# Designing a minibinder for a whale shark plectin-like protein

The target is a plectin-like protein from the whale shark, *Rhincodon typus*, and the sequence used may be a single domain of it. The binder is a helical miniprotein of 86 residues.

Target sequence: MEPENSSKRLYKDTAREAQQLEVFERWINYHLEKRQLSRRSVNVLQDLQDGEFFIIFLEALTGDLLPRITGLWFLLTFFTYWRRKWNLEIAFTYLEQQQINLGNISINEILSGNPDVILQLMGNLVAHYEVIIPEQGYSLKQQTVFI

Starting binder: SIEAEIELTRMKLEELSEENLKERIRDIKAPYKFLKRVAKGGSKRAKRLAKQLKIDAKEFKKKAKEMKAENEARLKELEEEYAALQ

Co-folded model of the target and the binder:
Amino acid sequence: MEPENSSKRLYKDTAREAQQLEVFERWINYHLEKRQLSRRSVNVLQDLQDGEFFIIFLEALTGDLLPRITGLWFLLTFFTYWRRKWNLEIAFTYLEQQQINLGNISINEILSGNPDVILQLMGNLVAHYEVIIPEQGYSLKQQTVFI
Amino acid sequence: SIEAEIELTRMKLEELSEENLKERIRDIKAPYKFLKRVAKGGSKRAKRLAKQLKIDAKEFKKKAKEMKAENEARLKELEEEYAALQ
Repeated sequence: MEPENSSKRLYKDTAREAQQLEVFERWINYHLEKRQLSRRSVNVLQDLQDGEFFIIFLEALTGDLLPRITGLWFLLTFFTYWRRKWNLEIAFTYLEQQQINLGNISINEILSGNPDVILQLMGNLVAHYEVIIPEQGYSLKQQTVFI
Repeated sequence: SIEAEIELTRMKLEELSEENLKERIRDIKAPYKFLKRVAKGGSKRAKRLAKQLKIDAKEFKKKAKEMKAENEARLKELEEEYAALQ
């Protein structure tokens, strides 16, 4: 057991993660709105797990058209997981083509909703596609509201 | 209840209909053209995934046919059980 490993999760670490996810959510929704799309992220962890949402966001972010596996799989939930995995594979193939460092990020970790992995992925996307710094933007707006 | 299980099984068989499976196979293969194009540009990942997509599409079709046969057998069993209770 490694409860005292080098990466421990304290209450303030969880609060920082929540703040980071909120900033990334706003960034995602800014790009969706800029493309005049009505779709919005309300839970970044779940929305990126979906795979199809991730592709829609990448299309909004870049202006490129990407394929995705669609379809309503109401009673065949095993195939829903398979569809999500494939859509993430498509997204990762595109991101590698764009020379984004995906490093050790595992598609299975994204599918499981791992916050550390999702935050790493979002940070890499911001670093590549935008100069708007989520932490700085959040801090500036927060200070303005309180004054 | 047996009646609820009969309805659920019938709904699964509707999802496994020939027409719906054709549409799902078409959906599954939608990324193939993109993957082949990126592979032609040198991507080892896209080359692997293009091959894997064709394998997965075959496995999906095989799995779907097996599920259809299983649910047809289940429906027959449930209908016989229901009739025996009447």

The site comprises a target loop, L66 to L76, and the helical stretch that follows, rich in aromatic residues such as F79, W82, W86 and Y94. The binder's first helix meets target L75 and L76, its second lies across P67, I69 and I90, and its third runs along F79, W86 and E89. All structures and binding effects described here come from computation, not measurement.

## The second helix and its neighbours

The first mutant changes P to E at position 31 and V to A at position 38. Per the model, binding falls sharply. Binder P31 lies against target P67, I69 and I90, whereas glutamate keeps only P67, and alanine at 38 loses target T93. A charge on this nonpolar patch is probably costly, although the two replacements are not separated.

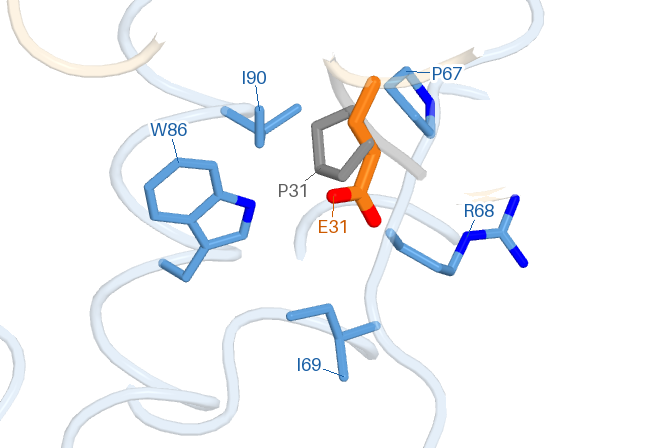
P to E at position 31 near target P67, I69 and I90, with the old side chain gray, the new one orange and target residues blue. Dashes in these pictures mark polar contacts in a single prediction; the description keeps to bonds found in a majority of the models.

The next mutant has F to W at position 34 and A to K at position 57. Our model suggests that the pair enhances recognition of the target, and it becomes the best design so far. Tryptophan touches the same target residues as phenylalanine: L66, P67, I90, T93 and Y94. Position 57 makes no stable contact either way, so fuller packing by the larger ring is a plausible, unproven explanation.

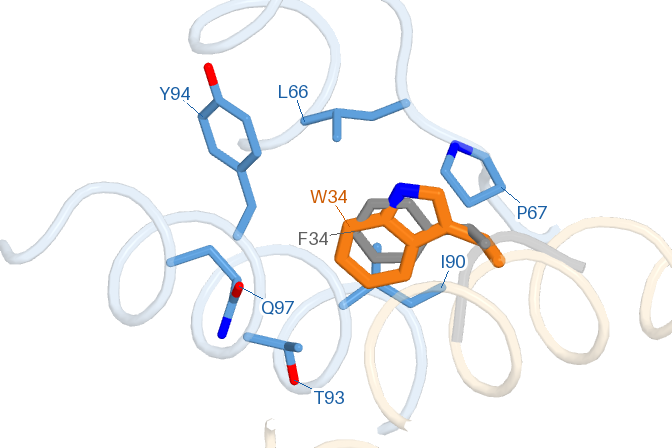
F to W at position 34, among target L66, P67, I90, T93 and Y94.

With N to Q at position 20 and R to K at position 45, the predicted complex is about as strong as before, and neither replacement is kept. Binder R45 forms a salt bridge with target E89 and a hydrogen bond to T93; lysine pairs with target E96 instead, perhaps a fair exchange. Position 20 loses only a glancing contact with target W73.

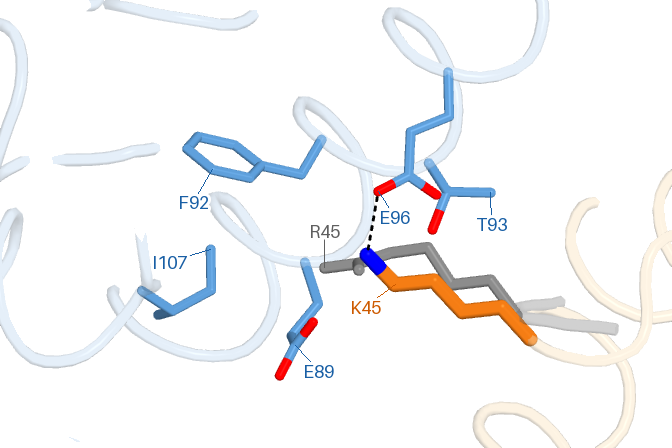
R to K at position 45, beside target E89, T93 and E96.

## The aromatic face and adjoining patch

For this binder, L to W at position 53 with F to I at position 60 is predicted to hinder binding. Tryptophan retains target W86 but loses W82, while isoleucine retains F79 and W82 but loses W73. Each original side chain thus spans more of the target's rings than its substitute.

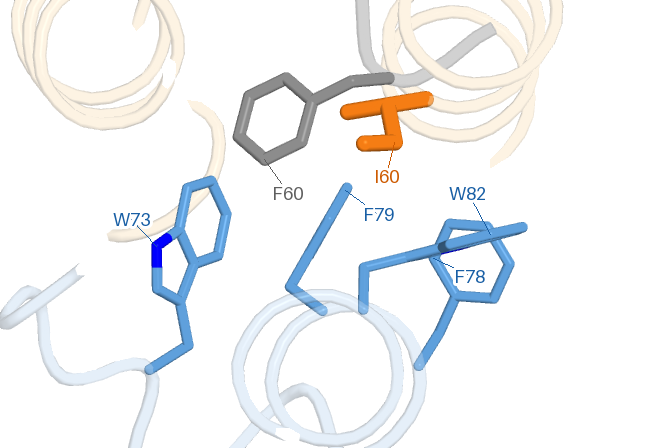
F to I at position 60, facing target W73, F79 and W82.

From what the model says, W to I at position 34 with L to Y at position 53 likely diminishes binding. The binder shifts on the target. Isoleucine keeps only target P67 from tryptophan's contacts and picks up I147, while tyrosine at 53 misses target W82. Too little bulk at 34, too much at 53, or both may be responsible.

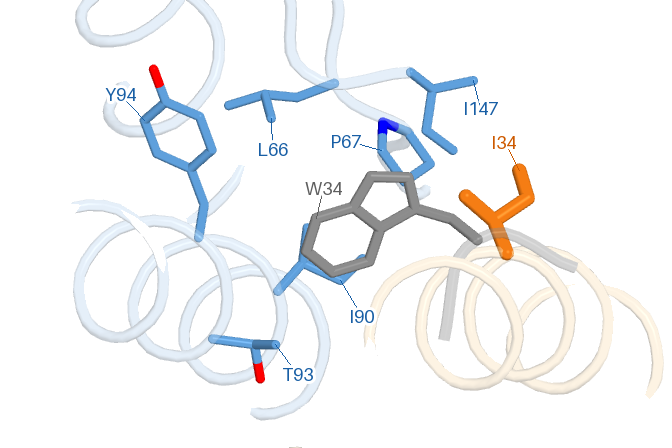
W to I at position 34, with target L66, P67, I90, Y94 and I147.

Engineered into the best design so far, L to I at position 35 and K to P at position 63 loosen modelled binding. Isoleucine rests against target W86, which leucine only grazes, and proline preserves the contact with target F78. These contacts do not explain the loss, but proline lacks a backbone NH and may disturb the third helix.

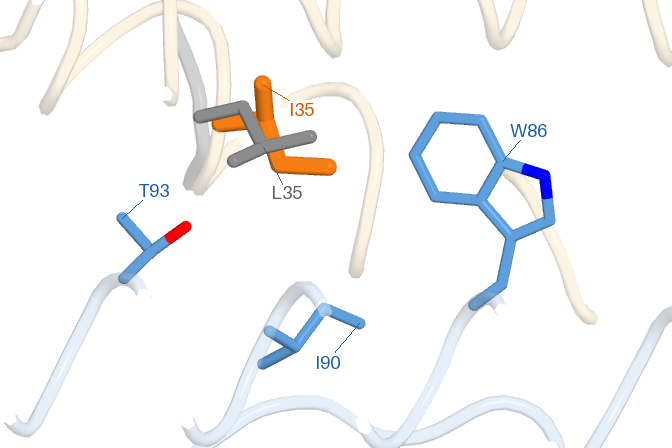
L to I at position 35, near target W86, I90 and T93.

## Around the target loop

After K to Y at position 12 and A to D at position 30, computed binding hardly moves, and the pair is not retained. Tyrosine covers target L75 and L76 as lysine does. Position 30 only brushes target P67, which may be why a charge is tolerated there.

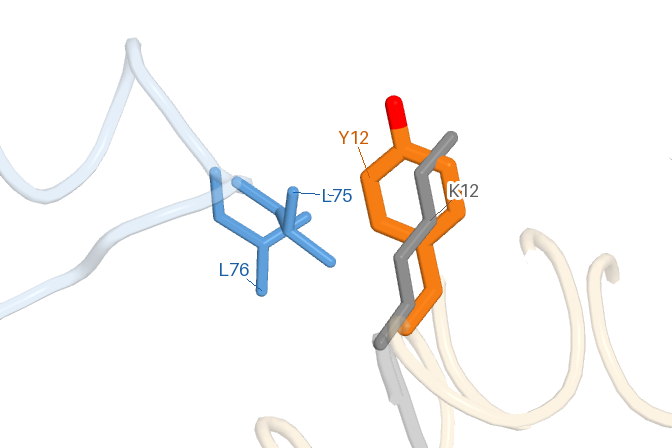
K to Y at position 12, against target L75 and L76.

Our model suggests that N to Y at position 20 with L to M at position 53 has little effect on recognition, so the best design so far stands. Tyrosine packs against target W73 and hydrogen-bonds to the backbone of L72, while methionine keeps target W86 but loses W82. Gain and loss may cancel, or both may be minor.

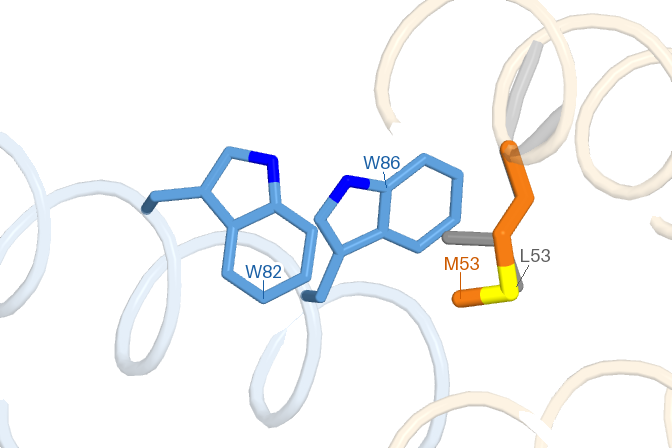
L to M at position 53, beside target W82 and W86.

With P to N at position 31 and S to Y at position 43, the predicted complex weakens greatly. Asparagine loses target P67 and I69, keeping only I90, while tyrosine settles against target Q97. As with glutamate, a polar group at 31 seems poorly matched to a surface that cannot satisfy its hydrogen bonds.

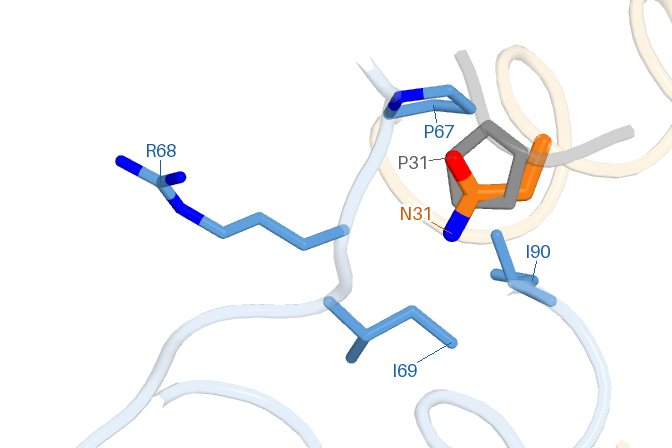
P to N at position 31, near target P67, I69 and I90.

## Along the target helices

P to W at position 31 with R to Y at position 45 is expected to hinder binding severely. Tryptophan loses target I69 and extends to W86 and E89, while binder L49 and Q52 lose hold of target W86, which suggests crowding. Tyrosine also trades the salt bridge with target E89 for a hydrogen bond, so either replacement could contribute.

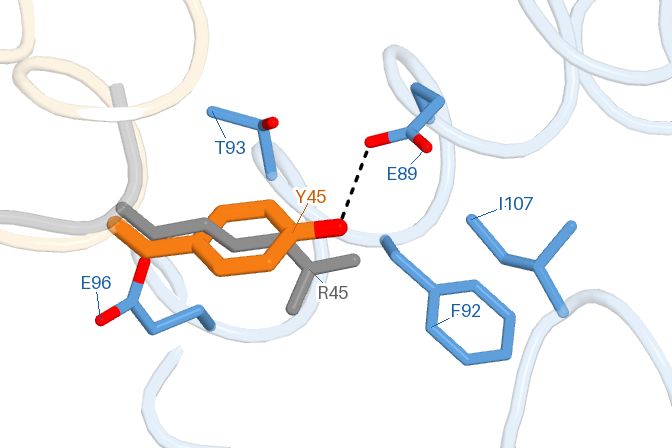
R to Y at position 45, beside target E89, F92, T93 and E96.

According to the model, K to W at position 12 with D to W at position 56 likely diminishes binding. Position 12 still touches target L75 and L76. Tryptophan at 56 lies against target F79 and W82, but gives up aspartate's salt bridge with K85 and hydrogen bond to W86. Since another aromatic residue is tolerated at 12, those lost polar contacts are the likelier cause.

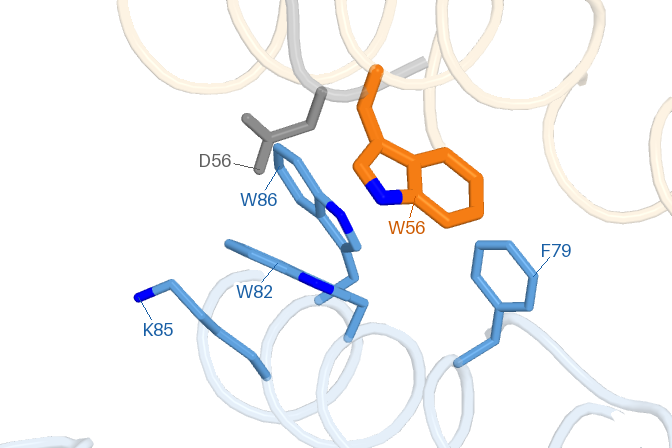
D to W at position 56, among target F79, W82, K85 and W86.

## The loop around target T70

Introduced together, D to E at position 27 and P to V at position 31 tighten predicted binding, and this mutant becomes the best design so far. Aspartate scarcely reaches the target loop; glutamate, one carbon longer, packs against I69 and hydrogen-bonds to the side chain and backbone of T70. Binder R24 now bonds to that threonine too. Valine preserves the contacts with target P67, I69 and I90, and may suit the helix better than proline. Neither replacement can be credited alone.

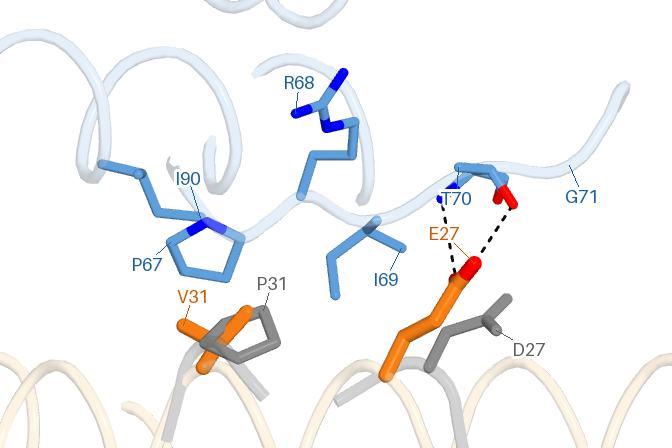
D to E at position 27 and P to V at position 31, with target P67, I69, T70 and I90.

Following E to P at position 27 and A to L at position 64, modelled binding declines. Proline barely reaches the loop, and the hydrogen bonds to target T70 from binder positions 24 and 27 disappear. Leucine adds target W73 to its contact with F79, apparently without compensating. This is consistent with the T70 network mattering, though proline may also strain the helix.

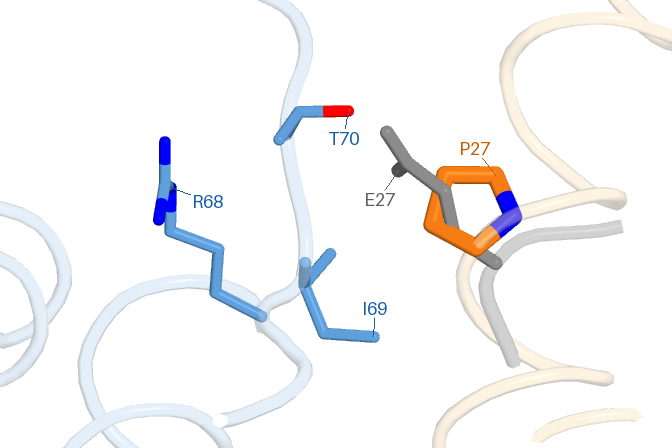
E to P at position 27, near target R68, I69 and T70.

## The first and third helices

Our model suggests that K to G at position 12 with L to N at position 49 leaves recognition much the same, and neither is adopted. Glycine largely releases target L75 and L76, and binder M11 and E15 lose L75 as well. Asparagine stays against target W86 and adds hydrogen bonds to E89 and T93, which may offset those losses.

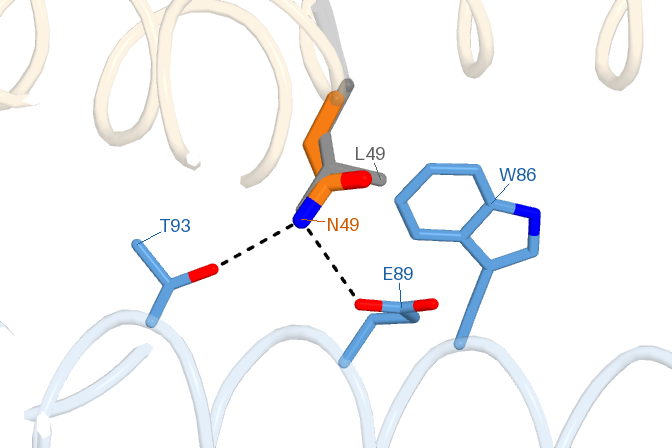
L to N at position 49, beside target W86, E89 and T93.

With L to M at position 16 and K to R at position 63, the computed complex holds about as well as before, and the pair is set aside. Methionine keeps target L76 and arginine keeps F78. Both lose target F79, perhaps harmlessly because other binder residues still cover it.

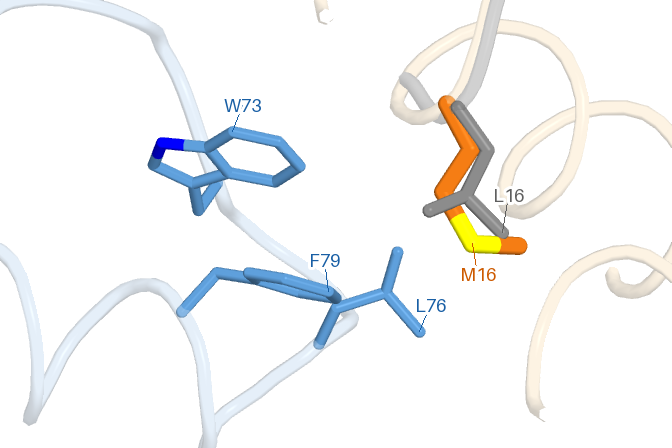
L to M at position 16, near target W73, L76 and F79.

For this binder, E to Q at position 15 with Y to L at position 82 is predicted to be roughly neutral, and is not carried forward. Glutamine keeps the hydrogen bond to the backbone of target F74 but loses that to L75, so the charge appears dispensable. Binder position 82 has no lasting target contact.

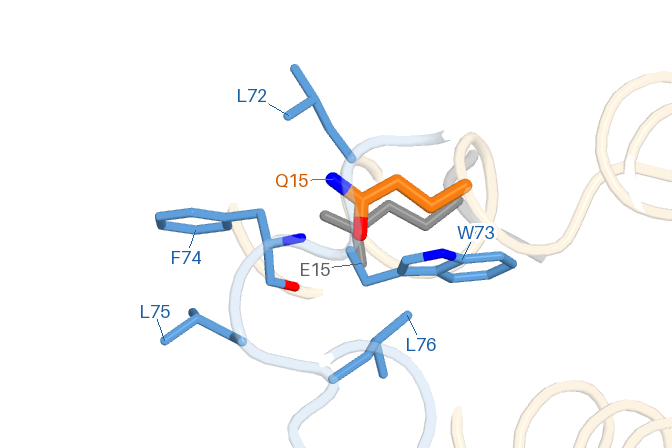
E to Q at position 15, beside target W73, F74, L75 and L76.

## What the target asks of a binder

The best design overall carries D to E at position 27, P to V at position 31, F to W at position 34 and A to K at position 57. It is predicted to bind far better than the starting design, with a confidently modelled interface.

Final binder: SIEAEIELTRMKLEELSEENLKERIREIKAVYKWLKRVAKGGSKRAKRLAKQLKIDKKEFKKKAKEMKAENEARLKELEEEYAALQ

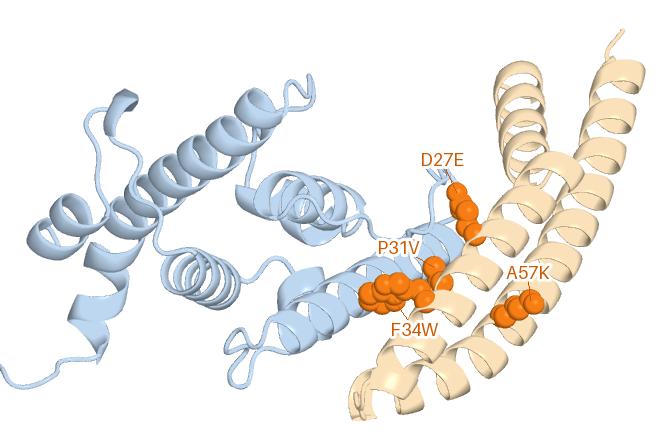
The whole final complex, with the target pale blue, the binder pale orange and the side chains that differ from the start as orange spheres.

Because every mutant pairs two replacements, preferences at single positions remain inferences. The predictions favor a compact nonpolar residue at binder position 31, against target P67, I69 and I90, and a large aromatic at 34, reaching L66 and Y94. Beside them, they favor binder E27 and R24 hydrogen-bonding to target T70.

On the binder's third helix, they favor leucine or methionine at 53 and phenylalanine at 60 against the target's rings, aspartate at 56 beside target W86, and a positive charge at 45 near target E89 and E96. Binder positions 12 and 20 appear permissive. The predictions argue against polar or very bulky residues at 31, aromatics at 53 or 56, a smaller side chain at 34, and new prolines at 27 or 63.